Substitutions in a nanobody directed at a Streptomyces DUF1902 domain-containing protein

The surface covered by the binder comprises strands of the target and an adjoining helix, with a mixture of aromatic, aliphatic and polar side chains. All structures and effects described here come from computational prediction, and none is measured.

Target: MAAEISMPVHVRVGEHEGHWGDLTVPVTDGTVSEQDVRRHLVAFLRECAAQLEAELTEEVPDAAAHG

Starting nanobody: DVQLVESGGGVVQPGGSLRLSCVASGYTSSPLRMGWYRQAPGKEREKVAHIAMFGSTKYADSAKGRFTISRDESKNTVYLQMNSLRPEDTAAYYCRARILLSRPSYWGQGTLVTVSS

Residues are numbered sequentially along each chain, without an antibody numbering scheme. Each candidate is built from and compared with the best design so far, called the reference.

Candidate 1. Binder Leu32 (CDR1) changes to Tyr and Pro104 (CDR3) to His. The starting design has no reliable placement, so their original contacts are unknown. By the model's reckoning, the variant is a stronger binder, and it becomes the reference. Tyr32 lies against target Leu52 and Glu55 and hydrogen-bonds to Glu55, while His104 finds no lasting partner. A ring with a hydroxyl plausibly suits this partly nonpolar, partly acidic patch, although neither substitution is tested alone.

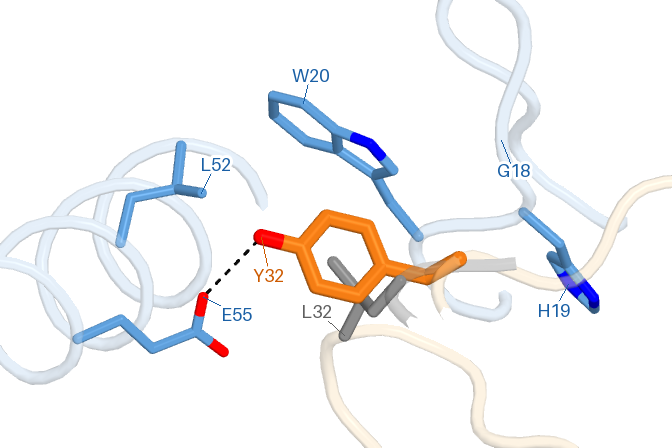
Leu32 to Tyr near target Leu52 and Glu55, with the old binder laid onto the new pose (old side chain gray, new orange, target residues blue). Only one of the repeated predictions is pictured each time, with dashes for its possible hydrogen bonds; only those that persist from model to model count as bonds in the text.

Candidate 2. In CDR3, Ile99 changes to Met and Leu101 to Val. Ile99 touches target His19; Leu101 forms a backbone hydrogen bond with Trp20 and nestles among Trp20, Phe44, Glu47 and Cys48. The pair is predicted to reduce affinity sharply. The binder can no longer be placed with confidence, perhaps because valine is too short for this largely hydrophobic site, though Met99 may contribute.

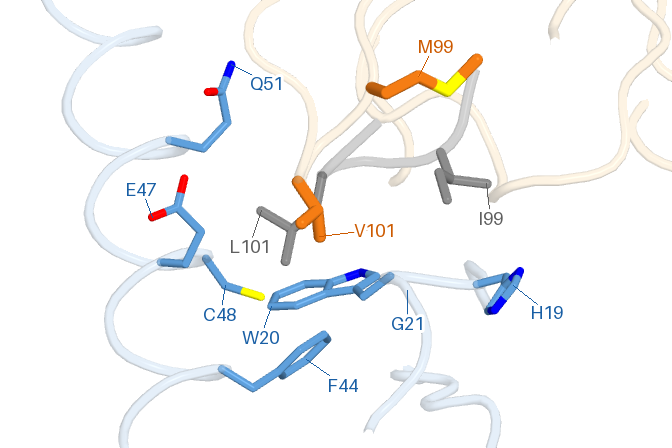
Leu101 to Val and Ile99 to Met, with target His19, Trp20, Phe44 and Cys48.

Candidate 3. Tyr32, the partner of target Leu52 and Glu55, changes to Lys, and Leu101, beside Trp20 and Phe44, to Tyr. Following these substitutions, the binder is expected to bind far less tightly. No dependable pose emerges. Tyrosine may be too bulky at 101, and lysine lacks the flat ring at 32, but the effects cannot be separated.

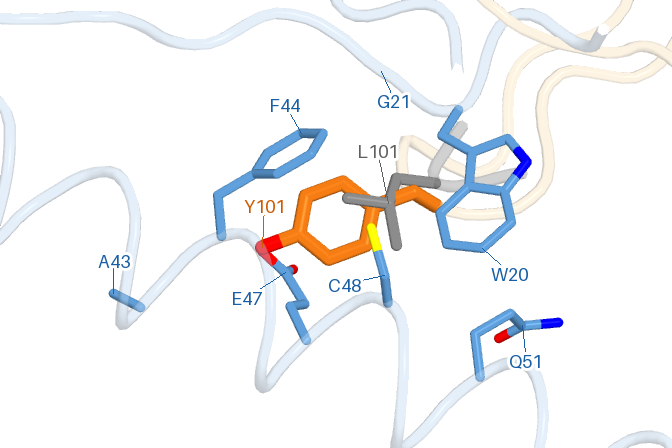
Leu101 to Tyr, laid onto the earlier pose, near target Trp20, Phe44 and Cys48.

Candidate 4. Tyr27 (CDR1), which touches target His19 and hydrogen-bonds to Asp22, changes to Asn, and Arg103 (CDR3), which has no persistent contact, to Lys. The predicted direction of binding is steeply downward. Placement is again uncertain. Loss of the ring at 27 is the likelier cause, since only that position engages the target in the reference.

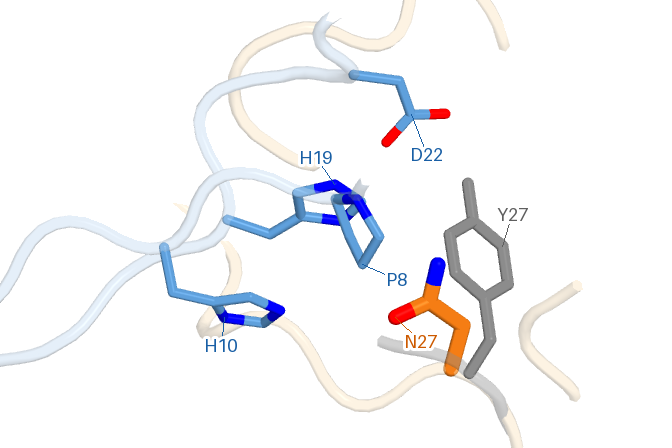
Tyr27 to Asn, laid onto the earlier pose, near target His19 and Asp22.

Candidate 5. Phe54 (CDR2), resting against target Val13 and His16, changes to Tyr, and Ile99, against His19, to Leu. Modelled affinity appears lower than that of the reference. Tyr54 retains His16 but loses Val13, while Leu99 keeps His19. Binder Leu100 shifts its backbone bond from His19 to Trp20, and Tyr32 gains side-chain contact with Trp20 as Leu101 loses it. Either the lost Val13 contact or the CDR3 rearrangement could be responsible.

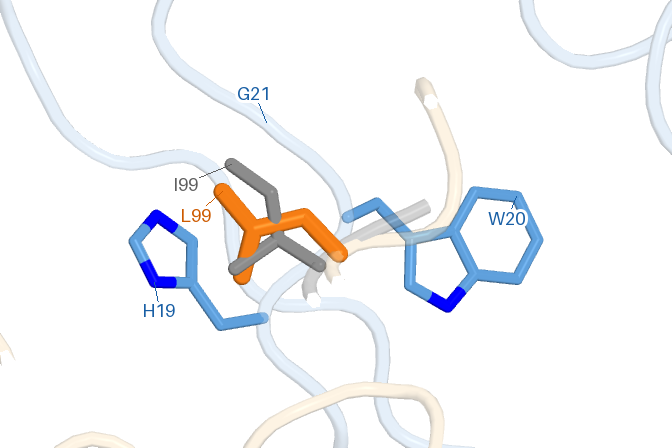
Ile99 to Leu beside target His19, Trp20 and Gly21.

Candidate 6. Leu100 changes to Phe and Leu101 to Met. These CDR3 leucines bond through their backbones to target His19 and Trp20, respectively, and together cover Trp20, Phe44, Glu47, Cys48, Gln51 and Leu52. Against the reference, the pair likely loses on predicted binding. The pose shifts and both backbone bonds disappear. Phe100 keeps the side-chain contacts, but Met101 leaves Trp20 and Cys48. New hydrogen bonds from CDR1 to His19 and from Met101 to Gln51 apparently do not compensate.

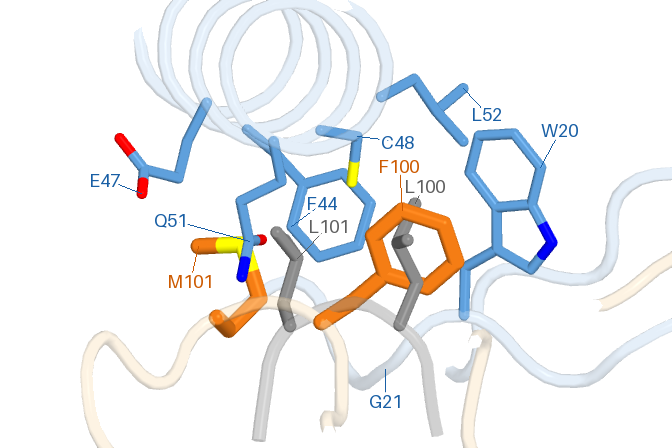
Leu100 to Phe and Leu101 to Met, with target Trp20, Phe44, Cys48 and Leu52.

Candidate 7. Ser30 (CDR1), whose backbone bonds to that of target His19, changes to Ala, and the unengaged Arg103 to Lys. The model rates the variant about as good a binder as the reference, which is retained. Ala30 preserves the bond, which needs no particular side chain. Lys103 remains unengaged, and its tolerance here further implicates Asn27 in candidate 4.

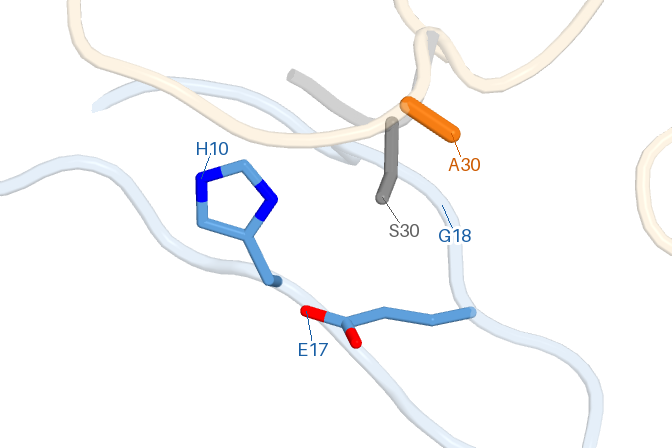
Ser30 to Ala near target His10, Glu17 and Gly18.

Candidate 8. Ser30 changes to Lys, Ala52 (CDR2) to Asn and Ile99 to Ala. Ser30 and Ile99 contact target His19, whereas Ala52 has no regular partner. In the modelled complex, the combination greatly enhances affinity, and it becomes the reference. Lys30 keeps the backbone bond, Asn52 hydrogen-bonds to Glu55, and Ala99 touches both His19 and Trp20. The pose shifts, bringing binder Ser29 to His10, Met53 to Val13 and Arg33 into a salt bridge with Glu58, while Arg98 loses its bridge to Glu55. A smaller residue at 99 may let the strand approach while Asn52 secures the helix, but no substitution is isolated.

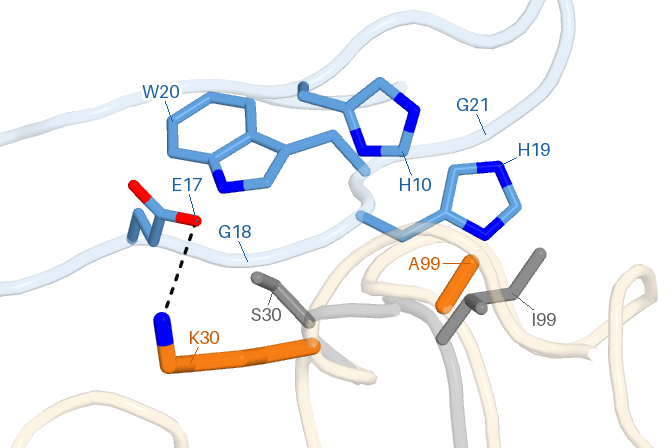
Ser30 to Lys and Ile99 to Ala along target Glu17 to Gly21.

Candidate 9. Tyr32, hydrogen-bonded to target Glu55, changes to Thr, and His50 (CDR2), which grazes Glu58, to Gln. The resulting binder is predicted to bind much less tightly. Thr32 only brushes Gly18, His19 and Trp20, Gln50 is unengaged, and the bridge from binder Arg33 to Glu58 is lost. Threonine is probably too short to reach the helix, although Gln50 may share the cost.

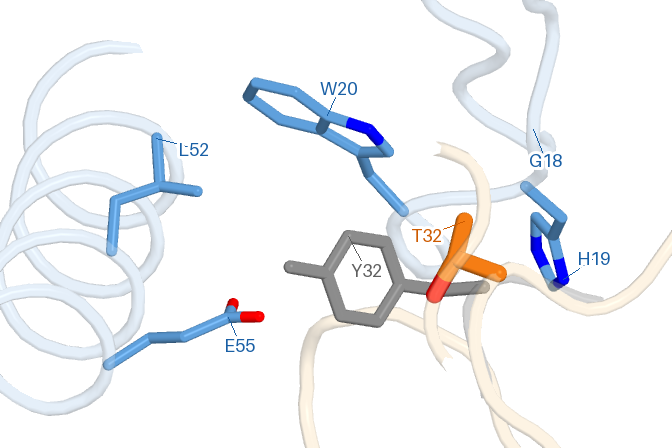
Tyr32 to Thr, with target His19, Trp20, Leu52 and Glu55.

Candidate 10. Met53 (CDR2) changes to Asn. The methionine spreads over target Val13, His16, Glu17 and Gly18, and its backbone bonds to His16. The computed effect on binding is downward. Asn53 keeps that bond and adds one to the Glu17 backbone, but gives up the packing. A long nonpolar side chain therefore seems worth more here than an added hydrogen bond.

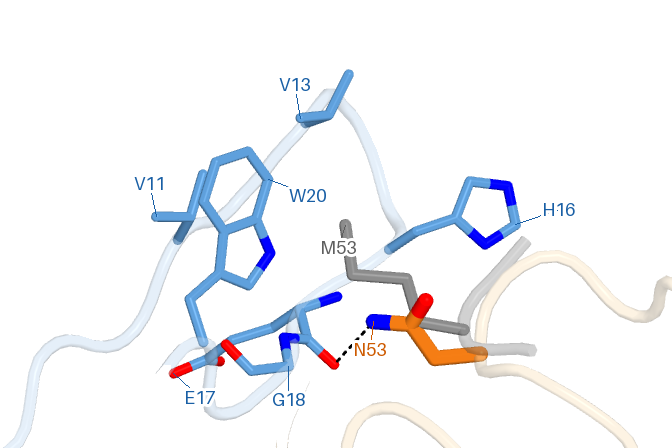
Met53 to Asn near target Val13, His16, Glu17 and Gly18.

Candidate 11. In CDR2, Phe54, against target Val13 and His16, changes to Leu, and Lys58, hydrogen-bonded to the Glu58 backbone, to Arg. Predicted affinity seems lower than that of the reference. Leu54 loses Val13, as Tyr54 does, suggesting that phenylalanine fits this spot particularly well. Arg58 also loses its hydrogen bond and merely skims the helix end, so the cost may be shared.

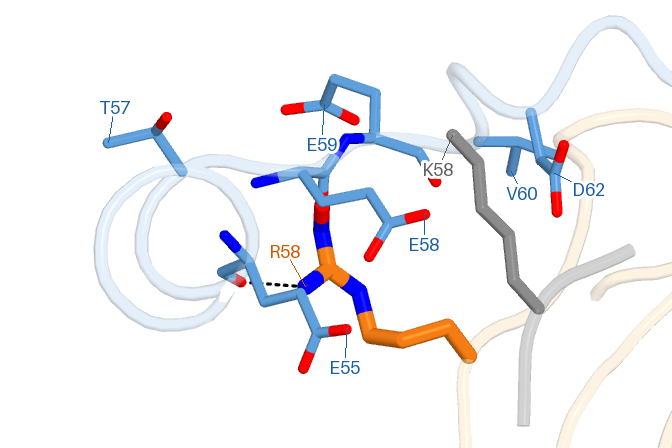
Lys58 to Arg near target Glu55, Thr57, Glu58 and Glu59.

Candidate 12. Tyr32 changes to Ser, Arg33 (CDR1) to Ile and Leu100 to Ile. Tyr32 bonds to target Glu55, Arg33 forms salt bridges with Glu55 and Glu58, and Leu100 contacts both strand and helix. The variant likely loses to the reference on modelled binding, by a wide margin. Ser32 bonds to the His19 backbone instead, and Ile33 scarcely reaches Glu55. Since Ile100 retains the leucine's contacts, the weakened hold on the glutamates is the probable cause.

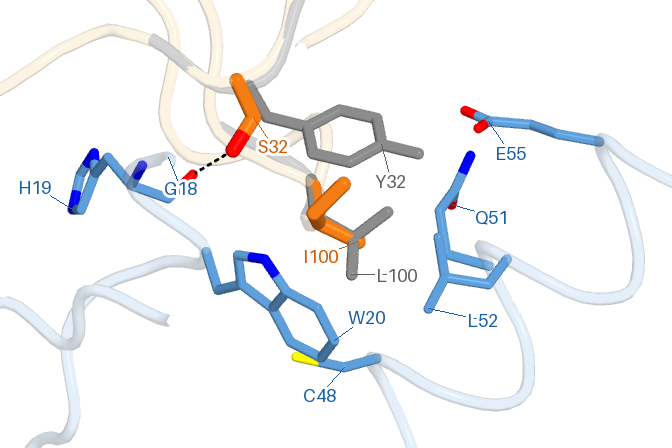
Leu100 to Ile and Tyr32 to Ser, with target His19, Trp20, Leu52 and Glu55.

Candidate 13. Pro31 (CDR1), in light contact with target Gly18 and His19, changes to Asn. By the model's estimate, this is a far weaker binder. Asn31 meets Glu17 and Gly18 and forms a backbone bond with His19. However, the pose shifts: binder Tyr32 gains His19, Tyr27 loses it, and Ser29 leaves His10. The rigid proline may hold the loop in a favorable shape.

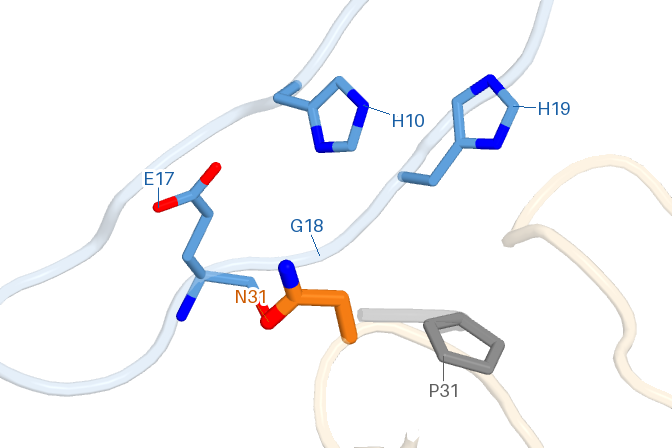
Pro31 to Asn near target His10, Glu17, Gly18 and His19.

Candidate 14. The same lightly contacting Pro31 changes to Gln. This substitution is computed to be strongly affinity-reducing. Gln31 also bonds to the target His19 backbone, and the pose shifts with the same losses at Tyr27 and Ser29. The repetition points to removal of proline as the cause.

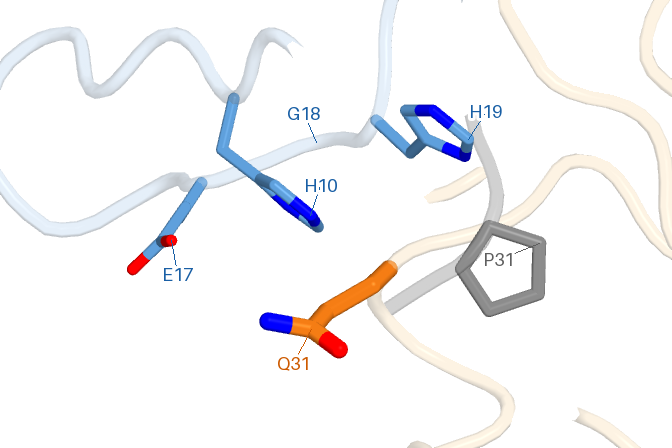
Pro31 to Gln near target His10, Glu17, Gly18 and His19.

Candidate 15. Lys30, backbone-bonded to target His19, reverts to Ser; the unengaged Ser56 (CDR2) changes to Thr; and His104, now against Gly21 and Asp22, changes to Glu. The binder is expected to bind about as tightly as the reference, which stays. Ser30 keeps the bond and adds one to the Glu17 backbone, Thr56 stays unengaged, and Glu104 sits near the like-charged Asp22. Small effects may cancel, but Lys30 seems inessential to the gain in candidate 8.

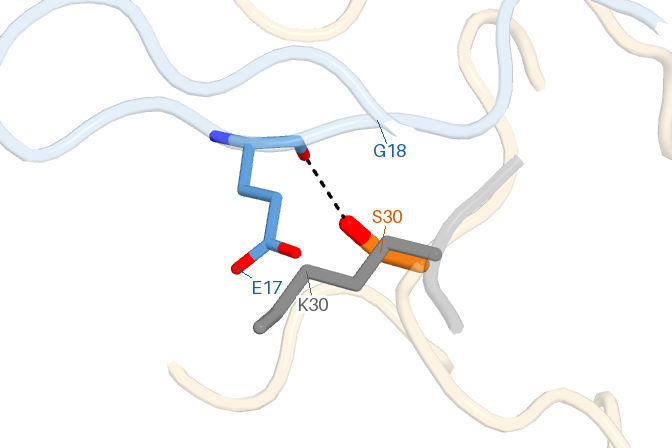
Lys30 to Ser beside target Glu17 and Gly18.

Candidate 16. His50, at the fringe of target Glu58, changes to Arg. The predicted direction of binding is upward, and the variant becomes the reference. Arg50 forms salt bridges with Glu58 and Glu59, while binder Tyr32 regains Leu52 and His104 bonds to the Asp22 backbone. Arginine's reach and positive charge probably suit this acidic helix end better than histidine.

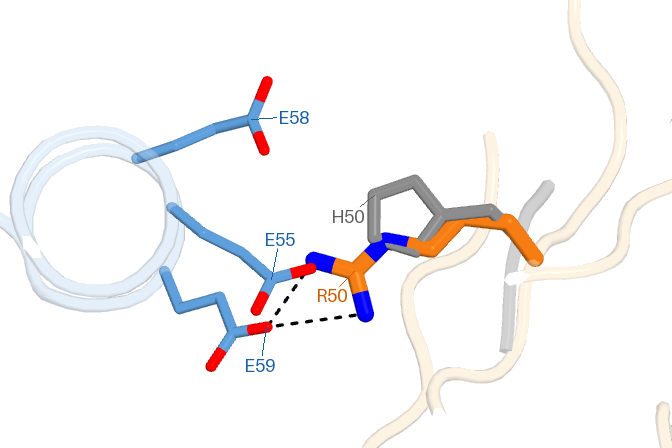
His50 to Arg facing target Glu55, Glu58 and Glu59.

Candidate 17. Thr28 (CDR1), which only grazes target His10, changes to Ser. Modelled affinity appears essentially the same, and the reference is kept. Ser28 has no consistent contact, suggesting that this peripheral position contributes little.

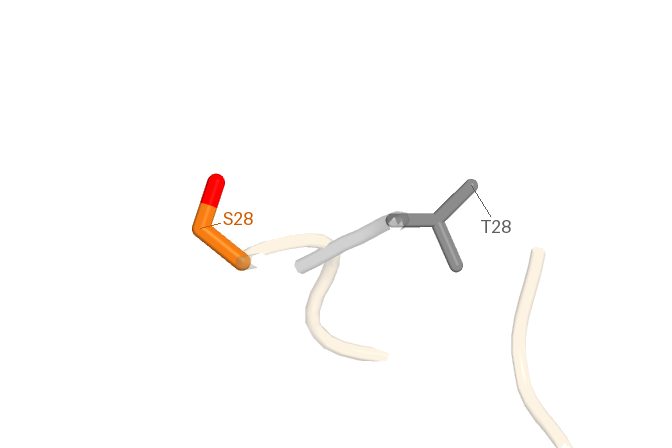
Thr28 to Ser, with the old binder laid onto the new pose and no target residue close enough to draw.

The best design is candidate 16, which carries Lys30, Tyr32, Arg50, Asn52, Ala99 and His104. It has a confidently modelled interface and is predicted to bind far better than the starting nanobody.

Final nanobody: DVQLVESGGGVVQPGGSLRLSCVASGYTSKPYRMGWYRQAPGKEREKVARINMFGSTKYADSAKGRFTISRDESKNTVYLQMNSLRPEDTAAYYCRARALLSRHSYWGQGTLVTVSS

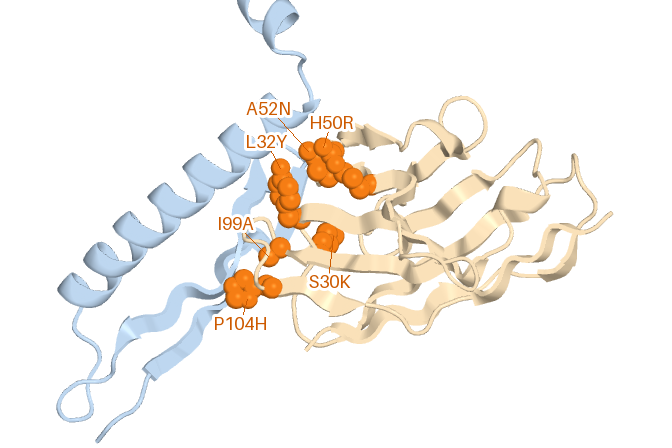
The final complex, with the target pale blue, the binder pale orange and side chains that differ from the start as orange spheres.

The predictions favor a binder that holds strand and helix together. Binder positions 30, 100 and 101 pair through their backbones with target His19 and Trp20, beside a small Ala99, while the leucines at 100 and 101 cover the hydrophobic surface around Trp20, Phe44, Cys48 and Leu52. Target Val13 and His16 favor nonpolar Met53 and Phe54. The acidic run of Glu55, Glu58 and Glu59 favors long cations and hydrogen-bond donors, supplied by binder Tyr32, Arg33, Arg50, Asn52 and Lys58. Binder positions 28 and 30 appear to tolerate the side chains tried.

The predictions argue most directly against replacing Pro31 or putting a short polar residue at 53. On the evidence of combined substitutions, they also disfavor removing the ring at 27 or 32, losing the charge at 33, and replacing Phe54 or Leu101. An added hydrogen bond is a poor trade when it costs packing or loop shape.